User: The target sequence: MSSMSVQDAVETLSFPYYDQGLKAVAISDRDGVTLVKCLSSTASPSILEQVLPTTFAVANAQASKLGLKKNKSIVSIFGLHQVVQLDQSPLIITMVANAHANTGALLDLGNALKEITQVIVNAMQKQQAGNGGVV
The starting antibody Fv: VH: EVQLVESGGSVVQPGRALRLSCAASGITAIPLGTYWVRQAPGKGLEWLGVIFDVSNSTYYADSVKGRFTISRDNSKNTLYLQMNSLRIEDTAVYYCAKFIFDLTSSSPYSDVWGQGTTVTVSS VL: QSVLTQPRSVSGSPGQSVTISCTGTSSDVGYLDKVSWYQQHPGKAPKFMIYDVSNRASGVPDRFSGSKSGNTASLIISGLQAEDEADYYCSSYLNYAQLVFGGGTQLTVL

Computed backbone of the complex, before any changes:
Amino acid sequence: MSSMSVQDAVETLSFPYYDQGLKAVAISDRDGVTLVKCLSSTASPSILEQVLPTTFAVANAQASKLGLKKNKSIVSIFGLHQVVQLDQSPLIITMVANAHANTGALLDLGNALKEITQVIVNAMQKQQAGNGGVV
Amino acid sequence: EVQLVESGGSVVQPGRALRLSCAASGITAIPLGTYWVRQAPGKGLEWLGVIFDVSNSTYYADSVKGRFTISRDNSKNTLYLQMNSLRIEDTAVYYCAKFIFDLTSSSPYSDVWGQGTTVTVSS
Amino acid sequence: QSVLTQPRSVSGSPGQSVTISCTGTSSDVGYLDKVSWYQQHPGKAPKFMIYDVSNRASGVPDRFSGSKSGNTASLIISGLQAEDEADYYCSSYLNYAQLVFGGGTQLTVL
């Protein structure tokens, strides 16, 4: 699967959200390696720091200890921004938006992105099976 | 396997309104957006506008902005193009087209078109 | 005037290669890496052939290819066949929501 095809699908779905306060979308592994990165035309590239997915991996592991099974998403709301992150193990979907952006709309976008991200996950699982690893 | 069928084209007088439909069917790929294109007799293709599947956001060409509206009825998998204040220059074949992302394809990004419906605006 | 300029017509003989160009200004066609190509036979809907400059749509023969140099995208048809006689349109995004089409090129196979 070409990464350009996945990149274009993510860009297409994300584009209408930039007028609704979305600034950036990334799909990365839990070590912070970015596989897909989309920025609004006005966003600084620095708004997507590699620490965001690594922080989510730790926080989500802790949230999953609440006795309600594995946590699926975390919404972090700050003074000027919100960060909406979804677990698509072994990948993480990260969205950064204005603090007052509609969180429910961002979660809807995130759920659509999970379907697209599954292509990457399937390719990684095929590679892991060929190496004898477990994912 | 996604199929699109346009309907609703007819002969109407200038100043009237007309609503076109675009019915979608087929096994679900990930839909990205659906757009309208028209082609006047002997002319090229003209993009008119789009509605995005997840956000329901709409965007229009300047030539039709304010007169045409795209809407969707998700319960029927049907897209509509409402055309108001029709003019003679709106005479064309109207196509709907859909961007999809198909996880089962070696070329997963694709663009599916209907066969068109004809609108004639004349006195 | 379309922001994407195509030649009005091109011709070639069976077995030869032809190139159809699609030229814009860099400021007007800032997404030349998003150029798509469509084939349209008379009385038929356009058929999606190439996207993102060079990616073939599903089911499109290898003899159709795309490239870009500077402000010009090109559709290259090798091994020309009679069935390739059609109108060809390029399109590009002004942004991810708004498409623009070229004026179209009539390909004649002699």
Where is the site?

Expert: The target is a Mucoromycota protein annotated as a mitogen-activated protein kinase, possibly just one domain. The site is mostly helical, within Met4 to Gln20 and Asp108 to Val119. All structures and binding effects here are computed, not observed. H: and L: mark the antibody's heavy and light chains, each numbered sequentially; target residues have no prefix.

User: H:Tyr109, in CDR-H3, only grazes Thr12. Does mutating it to Leu favour or disfavour complex formation?

Expert: Favoured, by prediction, so this becomes the best design so far. Leucine packs against Ser5 and Asp8, and L:Tyr96 gains a hydrogen bond to Glu11. The smaller side chain probably fits this helix face better.

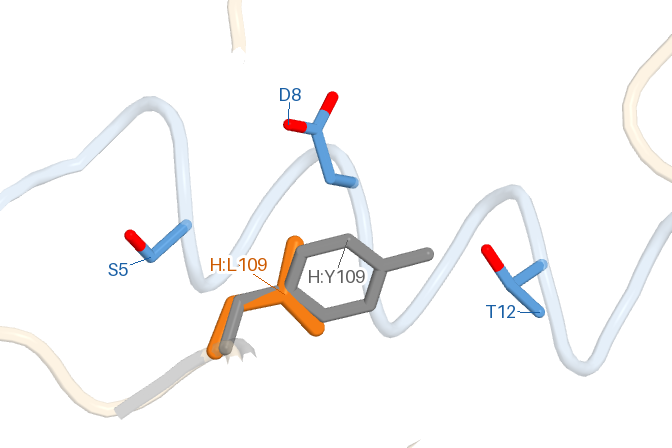
H:Tyr109 to Leu beside Ser5, Asp8 and Thr12, with the old side chain gray, the new orange and target residues blue. Each close-up shows one of several predicted models, with close polar atoms joined by dashes; only those that persist from model to model count as bonds in the text.

User: H:Ile30 touches Glu115 and Ile116; H:Ser55 touches Pro16 and Tyr17. Would H:Ile30 to Asn with H:Ser55 to Leu bind less well?

Expert: Yes, far less well in the prediction, with no reliable pose. Polar asparagine may suit Ile116 poorly, or leucine may crowd Pro16.

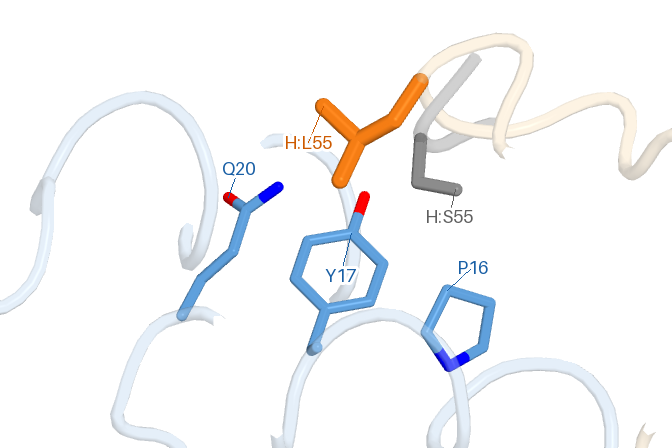
H:Ser55 to Leu near Pro16, Tyr17 and Gln20.

User: Next come H:Ile30 to Phe, H:Leu32 to Trp, H:Phe52 to Tyr and H:Leu109 to Ser. The old residues touch, respectively, Glu115 and Ile116, Ala9 and Leu13, Thr12 and Pro16, and Ser5 and Asp8. Gain or loss?

Expert: A large predicted loss, and the binder's placement becomes uncertain. Larger aromatics may overfill the interface, while serine offers less packing surface.

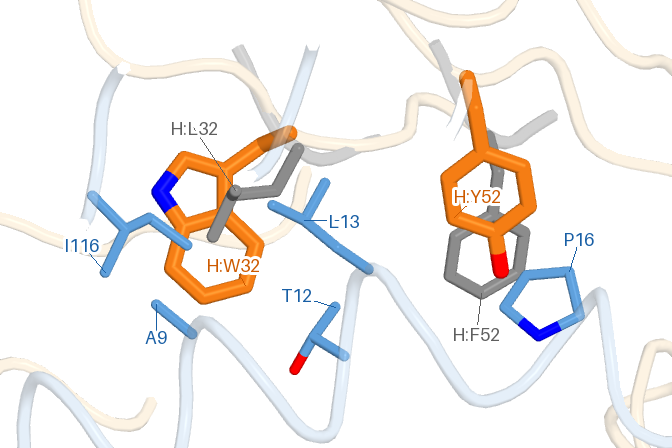
H:Leu32 to Trp and H:Phe52 to Tyr near Ala9, Thr12, Leu13, Pro16 and Ile116.

User: H:Leu103 meets Val119, H:Pro108 meets Ser5, H:Leu109 meets Ser5 and Asp8, and L:Lys34 salt-bridges Asp8. Tighter or looser after mutating them to Ala, Gly, Gln and Tyr, respectively?

Expert: Much looser, as modelled, without a dependable pose. The variant gives up both nonpolar surface and a charge partner for Asp8; either could matter.

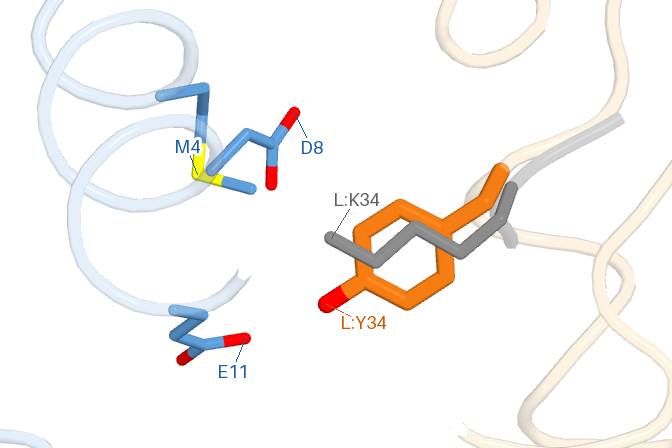
L:Lys34 to Tyr, overlaid on the earlier pose, near Met4, Asp8 and Glu11.

User: Rate H:Ile30 to Thr with H:Leu32 to Pro, replacing the residues against Glu115, Ile116, Ala9 and Leu13: helps, hurts or neutral?

Expert: It is predicted to hurt badly, and no clear binding mode emerges. Threonine is less hydrophobic, and proline could distort CDR-H1.

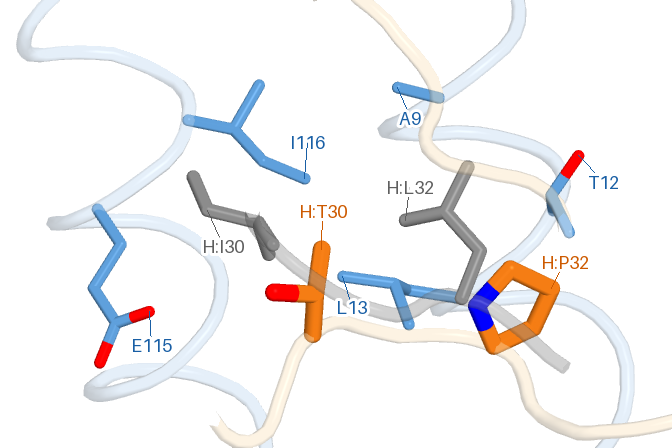
H:Leu32 to Pro and H:Ile30 to Thr, overlaid on the earlier pose, near Ala9, Leu13 and Ile116.

User: H:Val54 rests on Leu13 and Ala112, H:Tyr59 on Phe15 and Pro16. If I skip H:Val54 to Ala with H:Tyr59 to Arg, do I miss a better binder?

Expert: No, predicted binding declines sharply. Alanine merely brushes Tyr17, arginine salt-bridges Asp19, and L:Tyr96 loses its bond to Glu11. The new charge pair, even with H:Phe52 now reaching Phe15, apparently cannot repay the lost contacts.

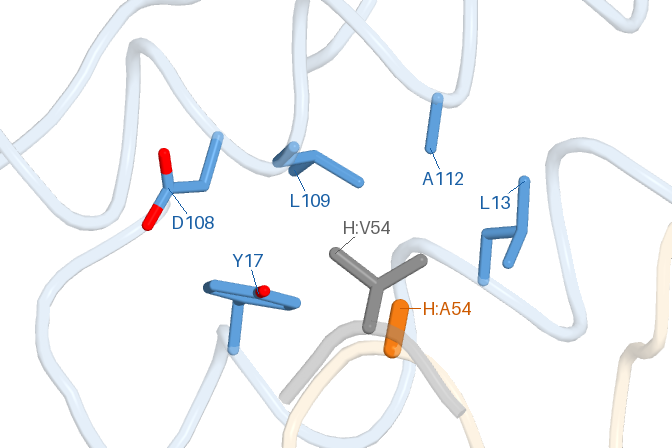
H:Val54 to Ala near Leu13, Tyr17 and Ala112.

User: H:Phe52 covers Thr12 and Pro16. H:Tyr59, L:Tyr96 and L:Ala97 surround Phe15, with L:Tyr96 also bonding to Glu11. Is the complex favoured by H:Phe52 to Ser, H:Tyr59 to Met, L:Tyr96 to Leu and L:Ala97 to Ile?

Expert: Strongly disfavoured, computationally, and the binder shifts. Serine keeps Pro16 and methionine Phe15, but leucine moves to Asp8, with a backbone hydrogen bond to Thr12, and isoleucine to Thr12. H:Val54 leaves Leu13. Removing the aromatic rings together may unseat the binder.

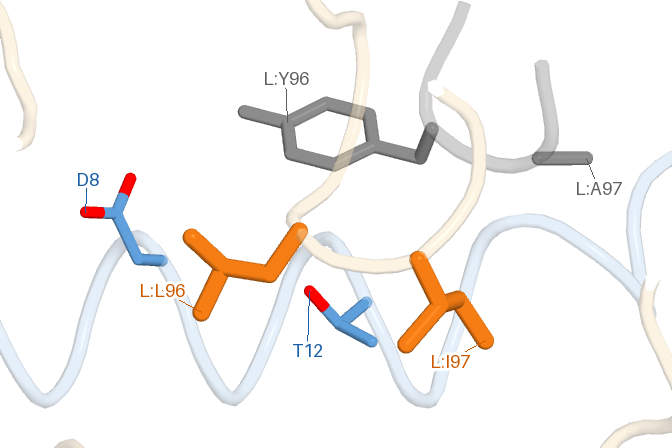
L:Tyr96 to Leu and L:Ala97 to Ile near Asp8 and Thr12, with the old binder overlaid on the new pose.

User: H:Ser55 lies against Pro16 and Tyr17, while H:Ser106 skims Met1. Would H:Ser55 to His with H:Ser106 to Arg weaken binding?

Expert: Yes, greatly, the predictions say. Histidine adds Gln20, and arginine finds no stable partner. H:Tyr59 loses Pro16 and L:Tyr96 its Glu11 bond, so the added bulk may disturb neighbours.

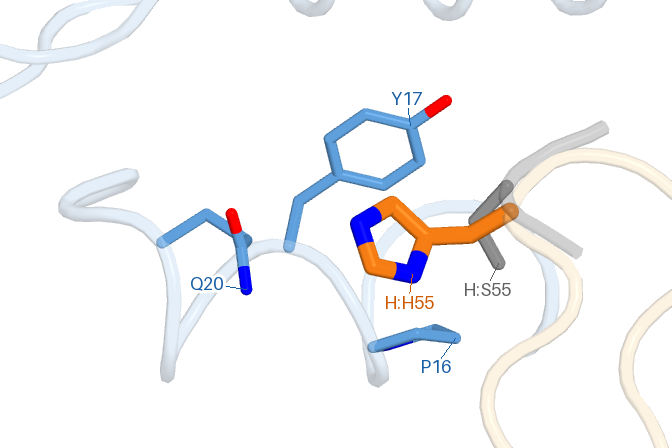
H:Ser55 to His near Pro16, Tyr17 and Gln20.

User: Consider H:Ile30 to Leu, H:Ser105 to Asp, L:Gly30 to Glu and L:Tyr96 to Arg. The isoleucine touches Glu115 and Ile116, the tyrosine Glu11 and Phe15, and the others nothing steadily. Gain or loss?

Expert: A predicted gain, giving a new best design so far. Arginine salt-bridges Asp8 and Glu11, hydrogen-bonds to Thr12 and still packs against Phe15. Leucine keeps isoleucine's contacts, and neither new acid engages the target. Positive charge between acidic residues is a plausible cause, though no variant isolates it.

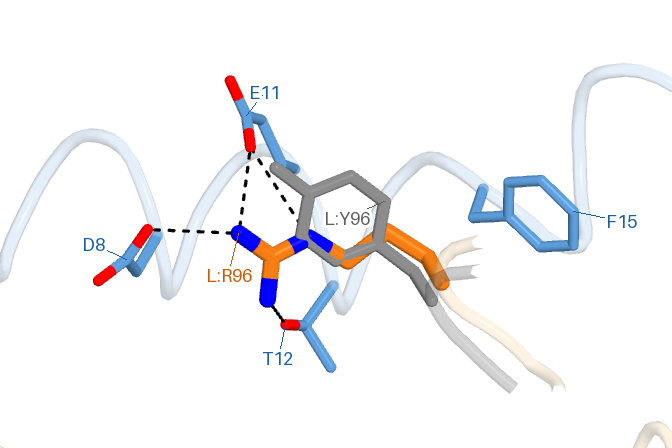
L:Tyr96 to Arg beside Asp8, Glu11, Thr12 and Phe15.

User: H:Gly33 has no steady contact, and H:Pro108 touches Ser5. Tighter or looser after H:Gly33 to Tyr with H:Pro108 to Gln?

Expert: Tighter, as computed, so both mutations join the best design so far. Tyrosine packs against Thr12, while glutamine has no lasting contact. H:Leu32 also reaches Thr12 and H:Phe101 regains Ser5, although L:Lys34 loses a salt bridge to Glu11. The ring may fill a gap, or losing proline may relax CDR-H3.

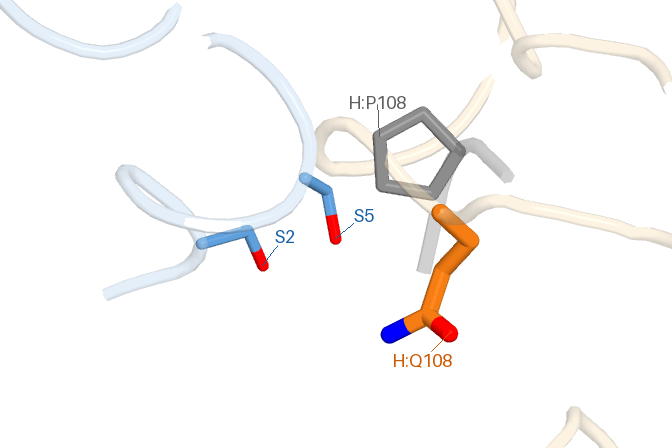
H:Pro108 to Gln near Ser2 and Ser5.

User: H:Leu32 touches Ala9, Thr12 and Leu13, H:Ser57 touches Pro16, H:Leu109 touches Ser5 and Asp8, and L:Asp52 sits near the like-charged Asp8. How do you rate mutating them to Phe, Leu, Phe and Glu, respectively?

Expert: It hurts predicted binding severely. The heavy-chain replacements add Ile116, Gln20 and Ala9, respectively, and glutamate leaves the like charges close. However, H:Val54 loses Leu13, H:Ser55 loses Pro16 and H:Phe101 loses Val6. The bigger side chains may prop the interface open.

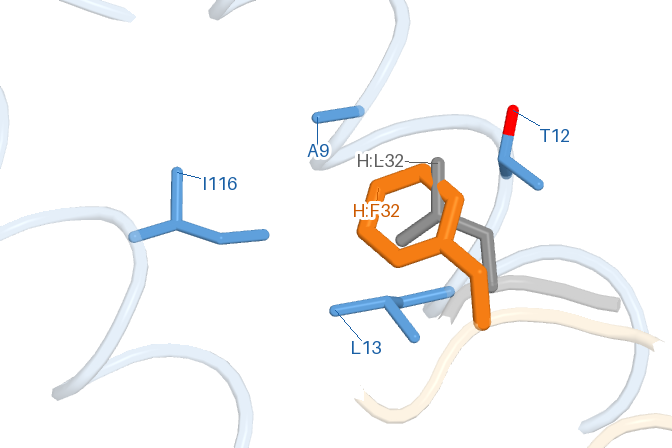
H:Leu32 to Phe near Ala9, Thr12, Leu13 and Ile116.

User: I'm tempted to drop the variant with H:Val54 to Leu, H:Ser55 to Asp, H:Ser57 to Leu and H:Leu109 to Trp. Now the valine touches Leu13 and Ala112, the serines Pro16, and the leucine Ser5 and Asp8. Would I miss anything?

Expert: No, expected binding falls steeply, and the model cannot place the binder with confidence. Every replacement is larger, so crowding is plausible.

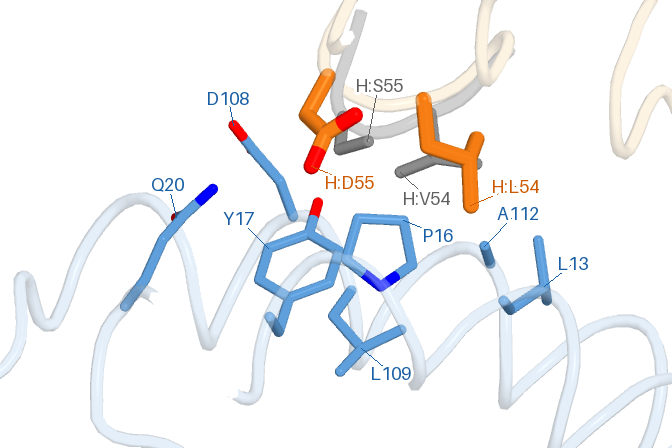
H:Val54 to Leu and H:Ser55 to Asp, overlaid on the earlier pose, near Leu13, Pro16, Tyr17 and Ala112.

User: H:Ser106 hardly reaches Ser2. Is complex formation favoured or disfavoured by H:Ser106 to His?

Expert: Neither; predicted binding is about the same, and the serine stays. Histidine makes no steady contact, probably because this position lies at the interface's edge.

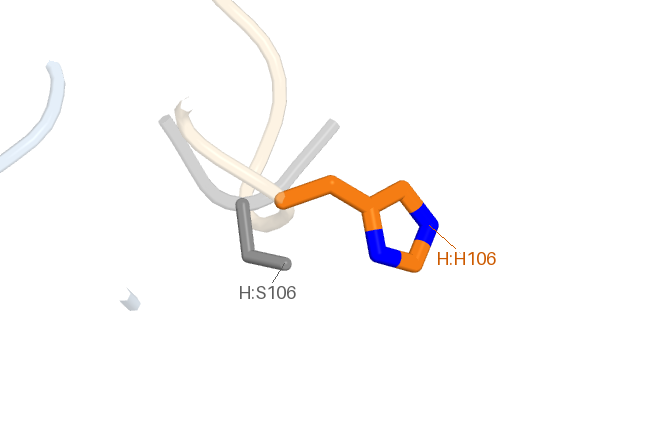
H:Ser106 to His, with no target residue close enough to draw.

User: Would H:Leu109 to Tyr with L:Lys34 to Tyr bind less well? The leucine packs against Ser5 and Asp8, and the lysine salt-bridges Asp8.

Expert: Yes, much less well by prediction, with no trustworthy pose. The starting design accommodates H:Tyr109, and both variants with L:Tyr34 fare poorly, so losing the lysine is a suspect, though never tested alone.

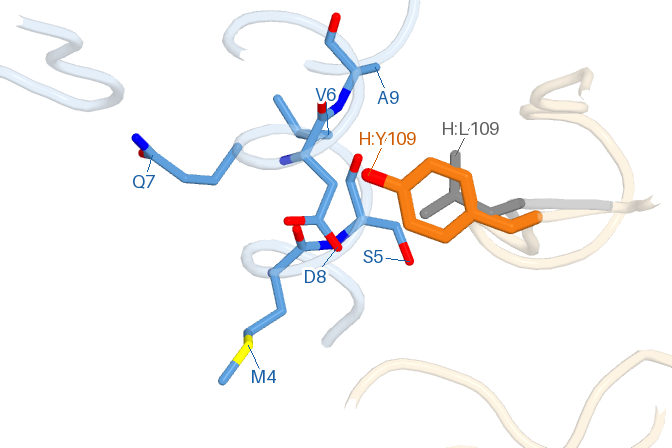
H:Leu109 to Tyr, overlaid on the earlier pose, near Ser5, Asp8 and Ala9.

User: H:Leu30 touches Ile116, and H:Phe52 covers Thr12 and Pro16. Is H:Leu30 to Val with H:Phe52 to Leu a gain or a loss?

Expert: A large computed loss, leaving the pose unresolved. Both side chains stay hydrophobic but shrink, perhaps too much to reach their partners.

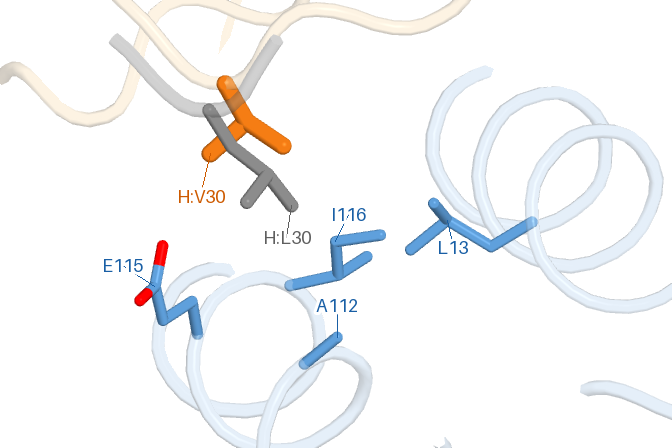
H:Leu30 to Val near Leu13, Ala112, Glu115 and Ile116.

User: Which design is best overall?

Expert: The one carrying H:Ile30 to Leu, H:Gly33 to Tyr, H:Ser105 to Asp, H:Pro108 to Gln, H:Tyr109 to Leu, L:Gly30 to Glu and L:Tyr96 to Arg. It is predicted to bind far better than the starting design, with a confidently modelled interface.

Its sequence: VH: EVQLVESGGSVVQPGRALRLSCAASGITALPLYTYWVRQAPGKGLEWLGVIFDVSNSTYYADSVKGRFTISRDNSKNTLYLQMNSLRIEDTAVYYCAKFIFDLTDSSQLSDVWGQGTTVTVSS VL: QSVLTQPRSVSGSPGQSVTISCTGTSSDVEYLDKVSWYQQHPGKAPKFMIYDVSNRASGVPDRFSGSKSGNTASLIISGLQAEDEADYYCSSYLNRAQLVFGGGTQLTVL

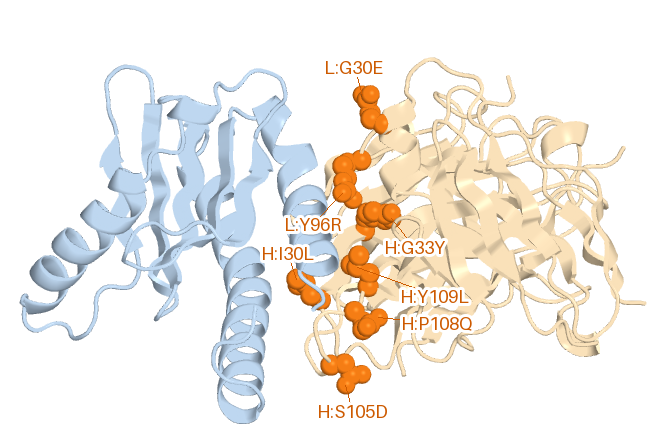
The final complex, target pale blue and binder pale orange, with side chains that differ from the start as orange spheres.

User: What does this target want from a binder?

Expert: The predictions favour closely fitted hydrophobic side chains: H:Leu30 on Ile116, H:Leu32 on Ala9 and Leu13, H:Val54 on Leu13 and Ala112, H:Leu103 on Val119, and H:Leu109 on Ser5 and Asp8. Aromatic H:Phe101 spans Val6, Ala9 and Ile116, while H:Tyr33, H:Phe52 and H:Tyr59 cover Thr12, Pro16 and Phe15. Acidic Asp8 and Glu11 appear to want positive partners, here L:Lys34 and L:Arg96.

They argue against enlarging H:Leu32, H:Ser55 or H:Ser57, shrinking the hydrophobic anchors, or removing positive charge near Asp8. Most mutations come in groups, so these preferences for individual positions remain inferences.